# Designing a minibinder for a Rhodobacterales thioesterase superfamily protein

The target is a thioesterase superfamily protein from Rhodobacterales.

Target sequence: MYPFIRQFKSIWSAKRQSPLSILDVHVSQHRCWPHDLDMYLEMNNGRVLTMLDLGRYGLAVRAGLIKMLARERWGLAVAGATTRYRKRIRPFAKFEMRTRCIGWDDKFLYMEQTIWLGEECAFQGLLRTCLTDRNGIVSTQRSLAAYGADPTSPPLPAWVQAWIDADAVRPWPPERPGPR

Starting binder sequence: GEDEFERRFDELLEEIVAEMSPENAAFLRRAARVTDAEFPGFSDEEKLDALRASGGFVLARLRGENQ

The two are predicted to dock like this:
């Protein structure tokens, strides 16, 4: 239930903010509430990932993605993530989230999302996202054309490219571990 | 008028939830009404536009989960 209410509030707030390009940084403000905590009285790592959704919704609203998604009847999915948790987010802490598309390849848009406690970075995530239709992943050439943007990606940072390269050699599906 | 807004709001909401499970539809209906009450400074058209955007994202997420 609360994912929908927080989602709606983020989107409704973003409707009042100025437009962005998808490559711009969406800055959003949040607070850690008691219902966000784990048994150690800090924001649960899974809850951090849920909070990241709010940043991407805000960027997508300000970048004008919603009309395209509805028109094309395309889906939106997170296909993977890498994360780094560096600081606890304590009860009642205010935190700032920064969300941007850092670039794309043929299939995926890479969203960098960071969380800041004042000047200190508490979290960095890189999310592999994609658009889908009934046939599977919509290529970024198709999706950027439908969106009305240049299909040429900015250069991906070296560490992002290294992560992509490492992921490309992972077997899929993985071996199913036996119970022995 | 207010009757016209309520009709348009309900019609849009039902359109959004038409492809959802009864459980998800109930959660979305509640979220839409709670959020509407918390943004009284929006005009009727701003509320409908915001509801359309919110519902559109939920639908895009659900479509993405069906791969």
């Amino acid at each position: 239930m609360y994912p929908f209410i927080r989602q709606f509030k983020s989107i409704w707030s973003a409707k009042r903010q100025s437009p962005l390009s998808i490559l711009d940084v969406h800055v959003s403000q949040h607070r850690c509430w008691p219902h966000d905590l784990d048994m150690y009285l800090e924001m649960n790592n899974g809850r951090v990932l849920t909070m990241l959704d709010l940043g991407r919704y805000g960027l997508a609203v300000r970048a004008g993605l919603i009309k395209m998604l509805a028109r094309e009847r395309w889906g939106l999915a997170v296909a993977g993530a890498t994360t780094r948790y560096r600081k606890r987010i304590r009860p009642f802490a205010k935190f700032e989230m920064r969300t941007r598309c850092i670039g794309w390849d043929d299939k995926f848009l890479y969203m960098e999302q960071t969380i800041w406690l004042g000047e200190e970075c508490a979290f960095q995530g890189l999310l592999r996202t994609c658009l889908t239709d009934r046939n599977g992943i919509v290529s970024t050439q198709r999706s950027l054309a439908a969106y009305g943007a240049d299909p040429t990606s900015p250069p991906l940072p070296a560490w992002v490219q290294a992560w992509i390269d490492a992921d490309a050699v992972r077997p899929w599906p993985p071996e199913r571990p036996g119970p022995r | 008028g207010e009757d016209e807004f309520e009709r348009r709001f309900d019609e849009l909401l039902e359109e959004i939830v038409a492809e959802m499970s009864p459980e998800n539809a109930a959660f979305l209906r509640r979220a839409a009404r709670v959020t509407d009450a918390e943004f009284p400074g929006f005009s009727d058209e701003e509320k409908l536009d915001a509801l359309r955007a919110s519902g559109g994202f939920v639908l895009a997420r659900l479509r993405g989960e069906n791969q």

Every structure here is a computed model, and every binding outcome is a prediction drawn from such models, not a measurement.

## The binder's second and third helices

What does A31L/E38K do to the starting design, whose contacts are unknown because it cannot be placed reliably on the target?

The variant ranks lower, and its placement is just as uncertain. Both mutations lie in helix 2, one adding bulk and the other reversing a charge, and either could be responsible.

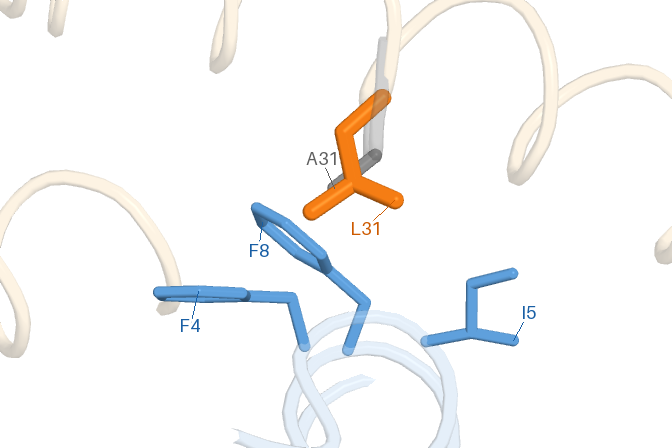
A31L is shown with target Phe4, Ile5 and Phe8, with the old side chain gray, the new one orange and the target's residues blue. These views use one predicted model apiece and draw its polar contacts as dashes; a bond that most other predictions lack is treated as absent in the text.

How does the starting design respond to E38S/D49S, which replaces acidic residues in helices 2 and 3 with serine?

The calculation disfavors the pair. The binder gives up two negative charges, but with no dependable model of the complex, the loss cannot be traced to a contact.

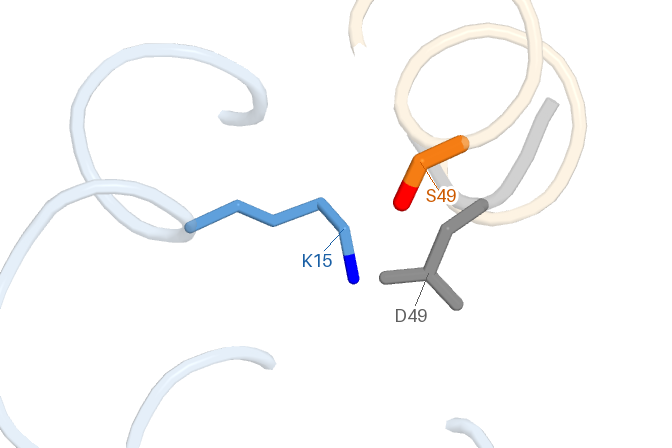
D49S is shown with target Lys15.

What about V34I/D49V, which enlarges a hydrophobic residue in helix 2 and makes the helix 3 aspartate nonpolar?

This step is predicted to diminish binding. The binder still has no settled position, so contacts offer no explanation.

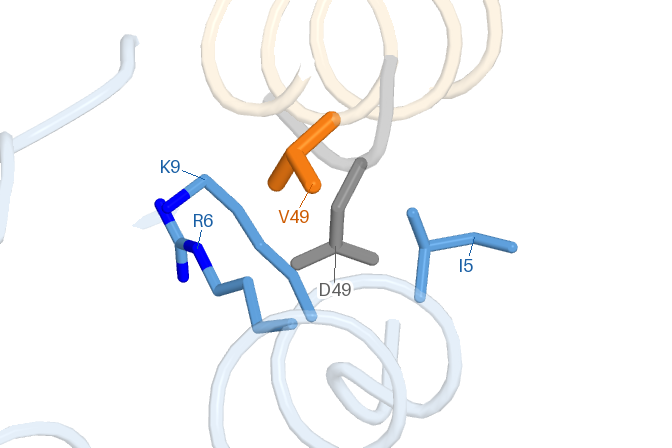
D49V appears with target Ile5, Arg6 and Lys9, with the old binder superimposed on the new pose.

What happens when T35W alone puts a large aromatic ring in place of a threonine in helix 2?

It ranks lower, and the starting design remains the best design so far. Tryptophan may be too bulky here, although the model is too uncertain to show it.

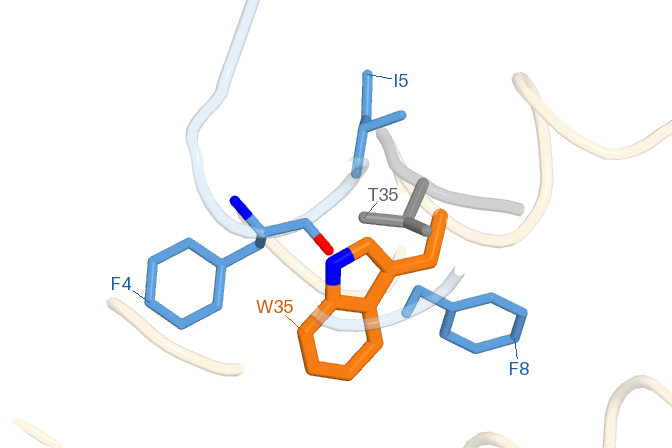
T35W appears with target Phe4, Ile5 and Phe8, with the old binder superimposed on the new pose.

How does V58I/A60I fare, enlarging two nonpolar side chains in helix 3?

It is predicted to be harmful, and the complex remains poorly defined. Extra hydrophobic bulk does not seem to be enough to seat this binder.

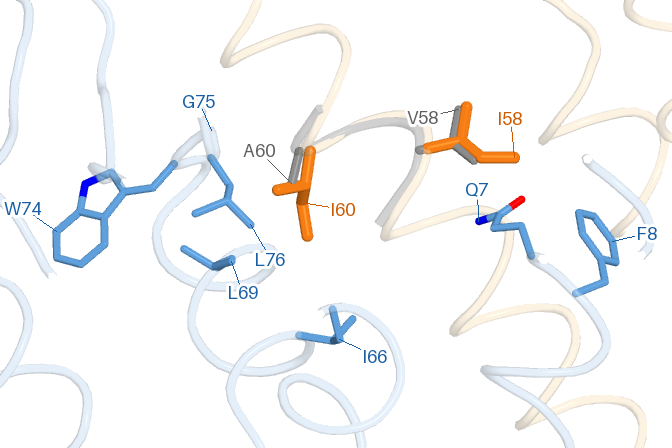
V58I/A60I is shown with target residues including Phe8, Ile66, Leu69 and Leu76.

What follows from D36A, which trims an aspartate in helix 2 to a methyl side chain?

The variant ranks far higher and becomes the best design so far. The binder now takes a well-defined position, with its Ala36 resting against target Trp12. A carboxylate is costly to bury against an aromatic ring, whereas alanine is small, nonpolar and comfortable in a helix. The mutation probably lets the two surfaces close together.

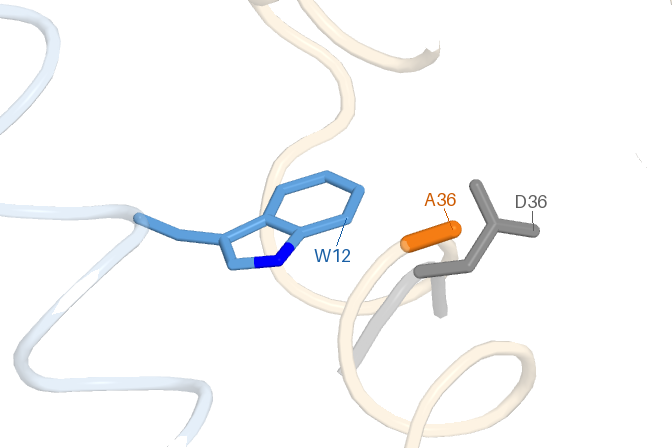
D36A is shown with target Trp12.

## Around the target's N-terminal helix and the binder's tail

Binder Leu28 in helix 2 lies against target Phe4 and Phe8, while Gln67 in the binder's tail touches target Thr132 and hydrogen-bonds to the backbone of Asp133. What does L28R/Q67S do?

It is predicted to diminish binding sharply, and the binder loses its defined position. A charged arginine beside two phenylalanines is a plausible cause, but the shorter serine may also cost the tail its contacts.

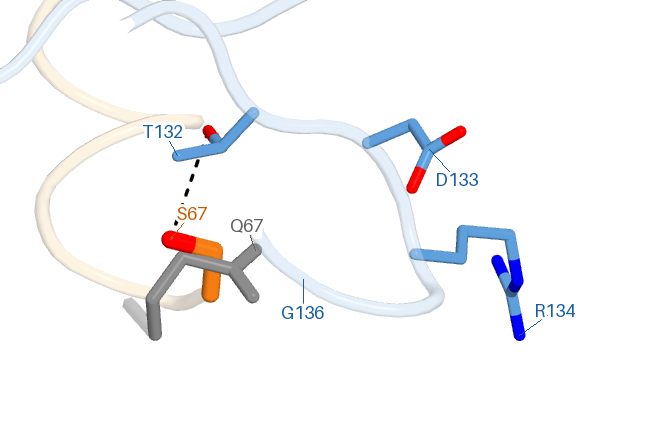
Q67S is shown with target Thr132, Asp133, Arg134 and Gly136.

Binder Glu38 in helix 2 forms a salt bridge with target Lys9. How does E38Y compare with the best design so far?

It is strongly disfavored. The tyrosine finds no lasting partner, and binder Ala31 and Thr35 lose their contacts with target Phe8 and Lys9, respectively. The charge pair likely helps hold this stretch of helix against the target.

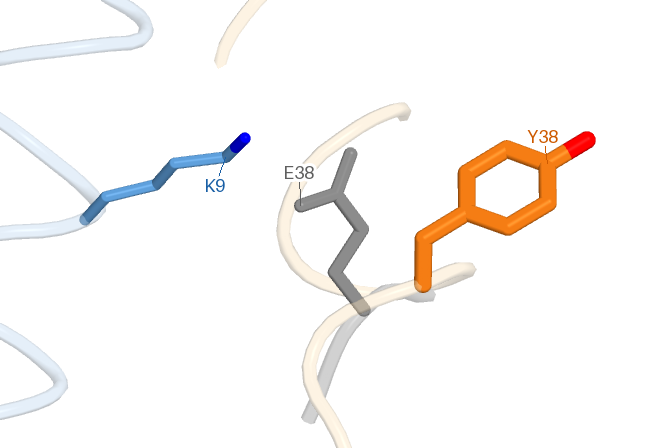
E38Y is shown with target Lys9.

In helix 3, binder Phe57 sits among target Ile11, Tyr57, Ile66 and Leu76, and binder Gly64 grazes target Gly75, Leu76, Ala77 and Thr132. What comes of F57Y/G64L?

The pair ranks far lower, leaving no reliable model of the complex. The added hydroxyl may be unwelcome in a nonpolar pocket, or leucine may crowd the target's strands. This step cannot separate the two.

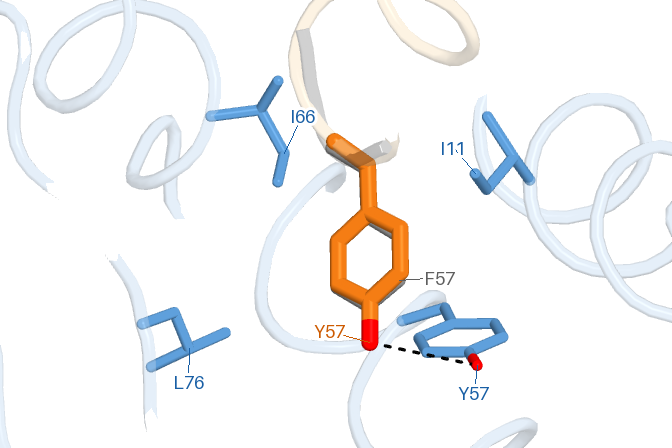
The binder's F57Y is shown with target Ile11, Tyr57, Ile66 and Leu76.

Binder Thr35 nestles among target Phe8, Lys9 and Trp12. What is the effect of T35I, which keeps the branched shape but removes the hydroxyl?

It is predicted to be very harmful, and the binder's placement becomes uncertain. Isoleucine, like the tryptophan tried earlier, is larger and more hydrophobic than threonine, so this site may need a compact or somewhat polar residue.

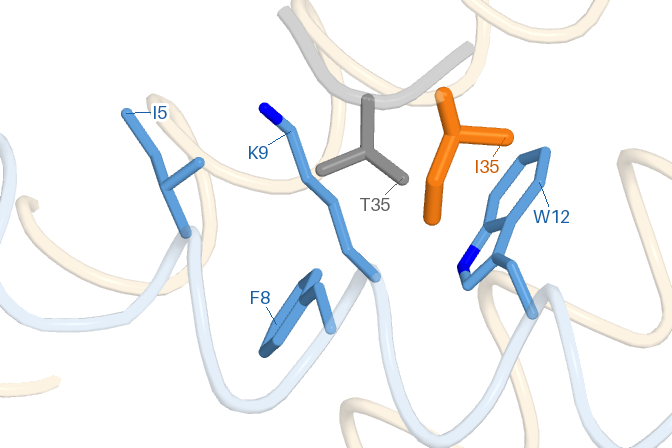
T35I appears with target Ile5, Phe8, Lys9 and Trp12, with the variant superimposed on the earlier design's pose.

Binder Ala31 contacts target Phe4, Ile5 and Phe8, and binder Asp49 makes a salt bridge with target Lys15. Where does A31M/D49S rank?

It ranks far below the best design so far, with no trustworthy binding position. Methionine may overfill the space that alanine occupies, and serine cannot supply the charge pair. Either or both could account for the drop.

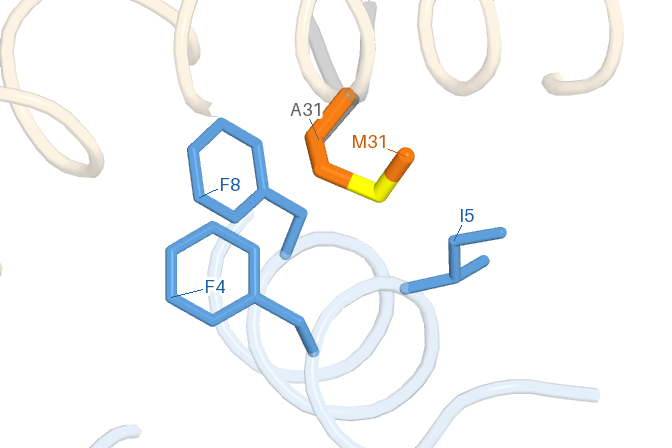
A31M is shown with target Phe4, Ile5 and Phe8.

Binder Phe42, in the loop between helices 2 and 3, lies against target Trp12 and Arg16, and binder Lys47 in helix 3 also meets Trp12. What does F42I/K47E bring?

The calculation strongly disfavors it. Binder Ile42 touches target Phe8 and Trp12 but not Arg16, and binder Glu47 only brushes Phe8. Helix 2 also shifts, trading contacts with target Phe4 and Phe8 for others with Met1 and Ile5. The phenyl ring and lysine's long hydrocarbon stem may together keep the binder aligned around Trp12.

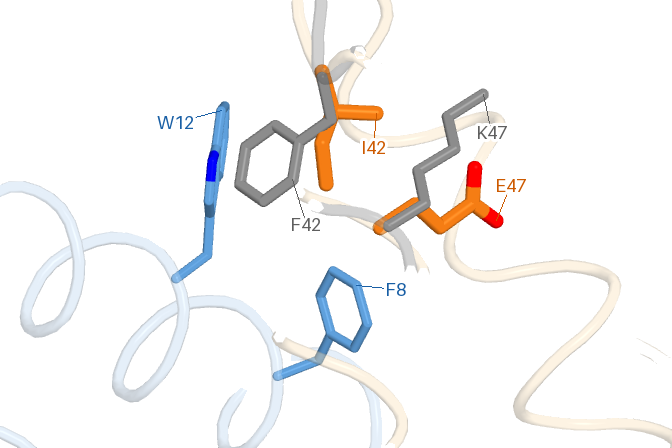
F42I/K47E appears with target Phe8 and Trp12, with the old binder superimposed on the new pose.

## The target's Phe4 and Ile66 patches

Binder Phe27 in helix 2 leans on target Phe4, and binder Gly56 in helix 3 just reaches target Ile66. What happens when F27E/G56D makes both acidic?

The pair is predicted to boost binding and joins D36A in the best design so far. Binder Glu27 still contacts Phe4, binder Asp56 meets target Ala70, and binder Arg63 gains a hydrogen bond to the backbone of target Trp74. Replacing glycine may steady helix 3, and glutamate's methylene groups seem sufficient beside Phe4, though neither mutation is tested alone.

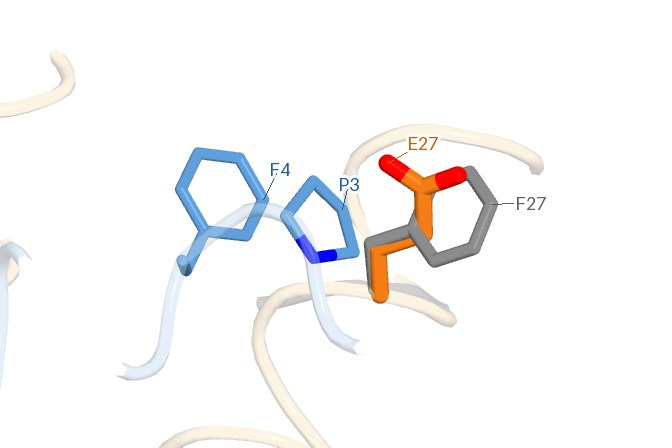
F27E is shown with target Pro3 and Phe4.

With binder Asp56 on target Ala70, and binder Phe57 among target Ile11, Tyr57, Ile66 and Leu76, how does D56Y/F57V fare?

It ranks about the same and is not kept. The new tyrosine still touches Ala70, and the valine retains all the ring's partners except Leu76. Binder Phe39 and Ala53 gain contacts with target Arg16 and Val61, respectively, while binder Val58 leaves target Phe8 and hydrogen bonds to target Arg16 and Trp74 disappear. Gains and losses plausibly cancel.

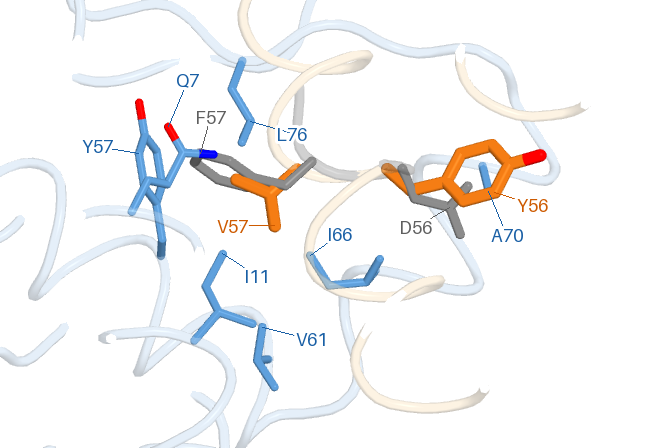
D56Y/F57V is shown with target residues including Ile11, Tyr57, Ile66 and Ala70.

What if L28V/F57A shrinks both the binder leucine on target Phe4 and Phe8 and that same phenylalanine in helix 3?

The calculation favors this step, and both mutations are carried forward. Binder Val28 keeps both aromatic partners, while binder Ala57 touches only target Tyr57 and Ile66. The backbone of binder Ala50 gains a hydrogen bond to target Trp12, and binder Ala53 reaches target Lys15 and Val61, although hydrogen bonds to target Arg16, Tyr57 and Trp74 are lost. Smaller side chains may let helix 3 settle closer, but the credit belongs to the pair.

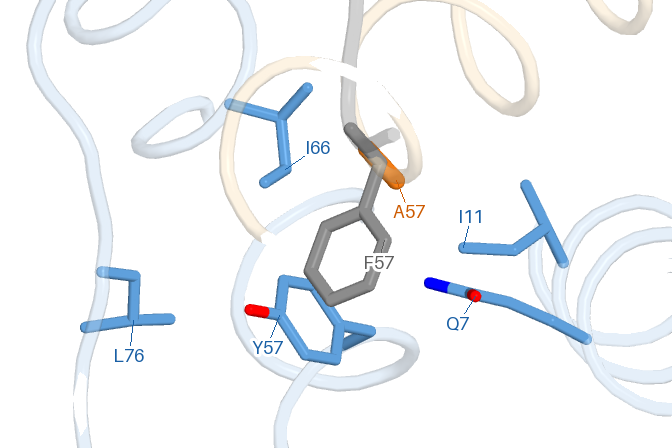
F57A is shown with target Gln7, Ile11, Tyr57, Ile66 and Leu76.

Binder Ala31 still faces target Phe4, Ile5 and Phe8. What does A31E do?

It is predicted to be harmful. The glutamate reaches Phe4 and Ile5 but loses Phe8, probably because a long, charged side chain fits this nonpolar patch poorly. A preference for small size would also fit the earlier leucine and methionine variants, though each carries another mutation.

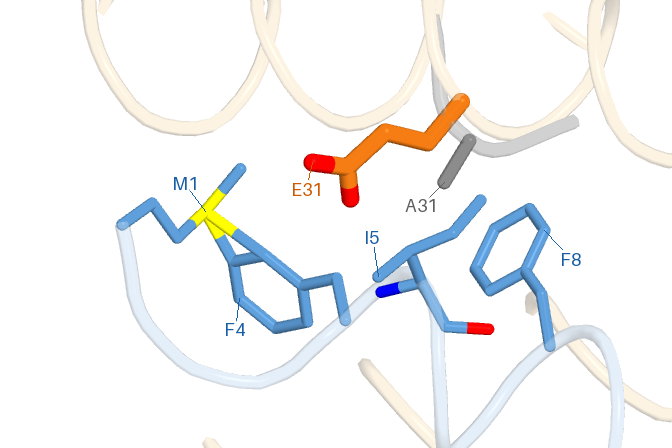
A31E is shown with target Met1, Phe4, Ile5 and Phe8.

## Charged contacts along helix 3

Binder Asp49 pairs with target Lys15, while binder Arg63 lies against target Trp74 and the like-charged Arg73. What is the result of D49T/R63F?

The pair is predicted to be harmless but no better, and is not kept. Binder Thr49 only skims Lys15, and binder Phe63 retains both of the arginine's neighbors. Relief of charge repulsion may offset the lost salt bridge, or neither may matter much.

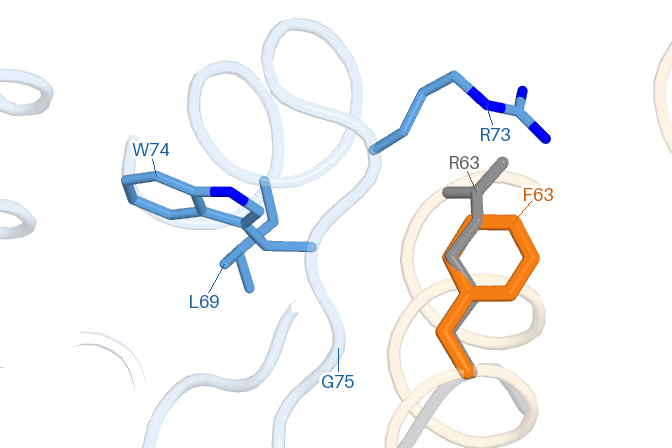
R63F is shown with target Leu69, Arg73, Trp74 and Gly75.

Binder Arg61 forms a salt bridge with target Asp53 and rests on target Tyr57, while binder Gln67 touches target Thr132. How does R61V/Q67N compare?

It ranks about level with the best design so far, which stays unchanged. The valine keeps Tyr57 but loses the salt bridge, and binder Ala53 leaves target Lys15. The asparagine hydrogen-bonds to target Thr132 and to the backbones of Thr132 and Asp133, which may compensate.

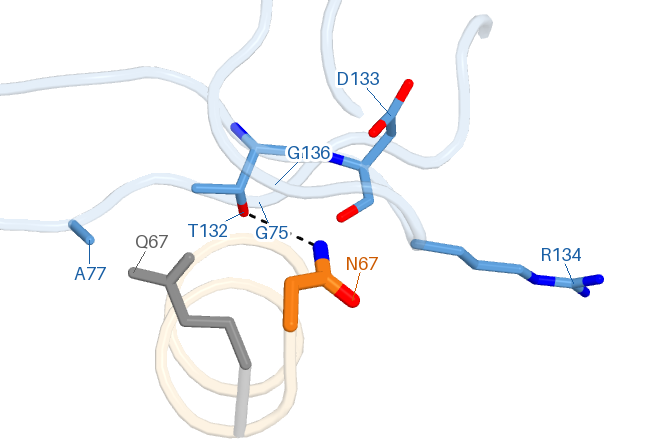
Q67N is shown with target residues including Ala77, Thr132, Asp133 and Arg134.

## The whole interface

The best design overall carries F27E/L28V/D36A/G56D/F57A, ranks far higher than the start and has a confidently modeled interface.

Its sequence: GEDEFERRFDELLEEIVAEMSPENAAEVRRAARVTAAEFPGFSDEEKLDALRASGDAVLARLRGENQ

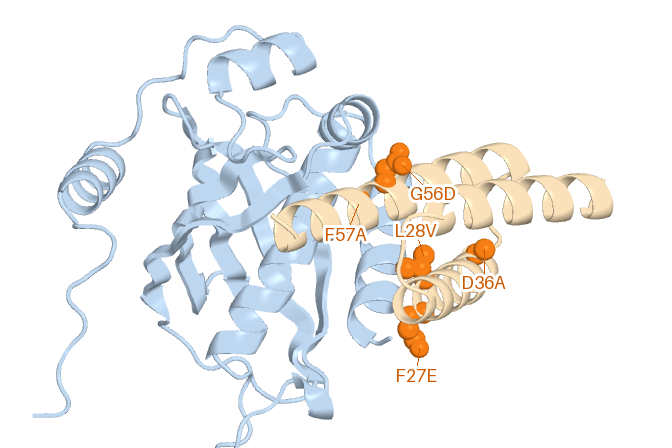
The whole complex shows the target in pale blue and the binder in pale orange, with side chains that differ from the start as orange spheres.

The predictions favor a binder that fits closely around target Phe4, Phe8 and Trp12. On the binder, the clearest preference is for alanine over aspartate at position 36, with alanine at 31, threonine at 35 and glutamate at 38 to pair with target Lys9. Binder Phe42 and Lys47, tested only together, appear worth keeping against Trp12.

Toward the target's Phe4 and Ile66 patches, the calculation favors binder Val28 with Ala57, and Glu27 with Asp56, so large hydrophobic residues do not seem necessary at these positions. The binder's charges at 49, 61 and 63 look replaceable, at least in the combinations tried.

The predictions argue against larger side chains at binder positions 31 and 35, and against losing the acid at 38. Arginine at 28, tyrosine at 57 and leucine at 64 also look risky, although each appears only alongside another mutation.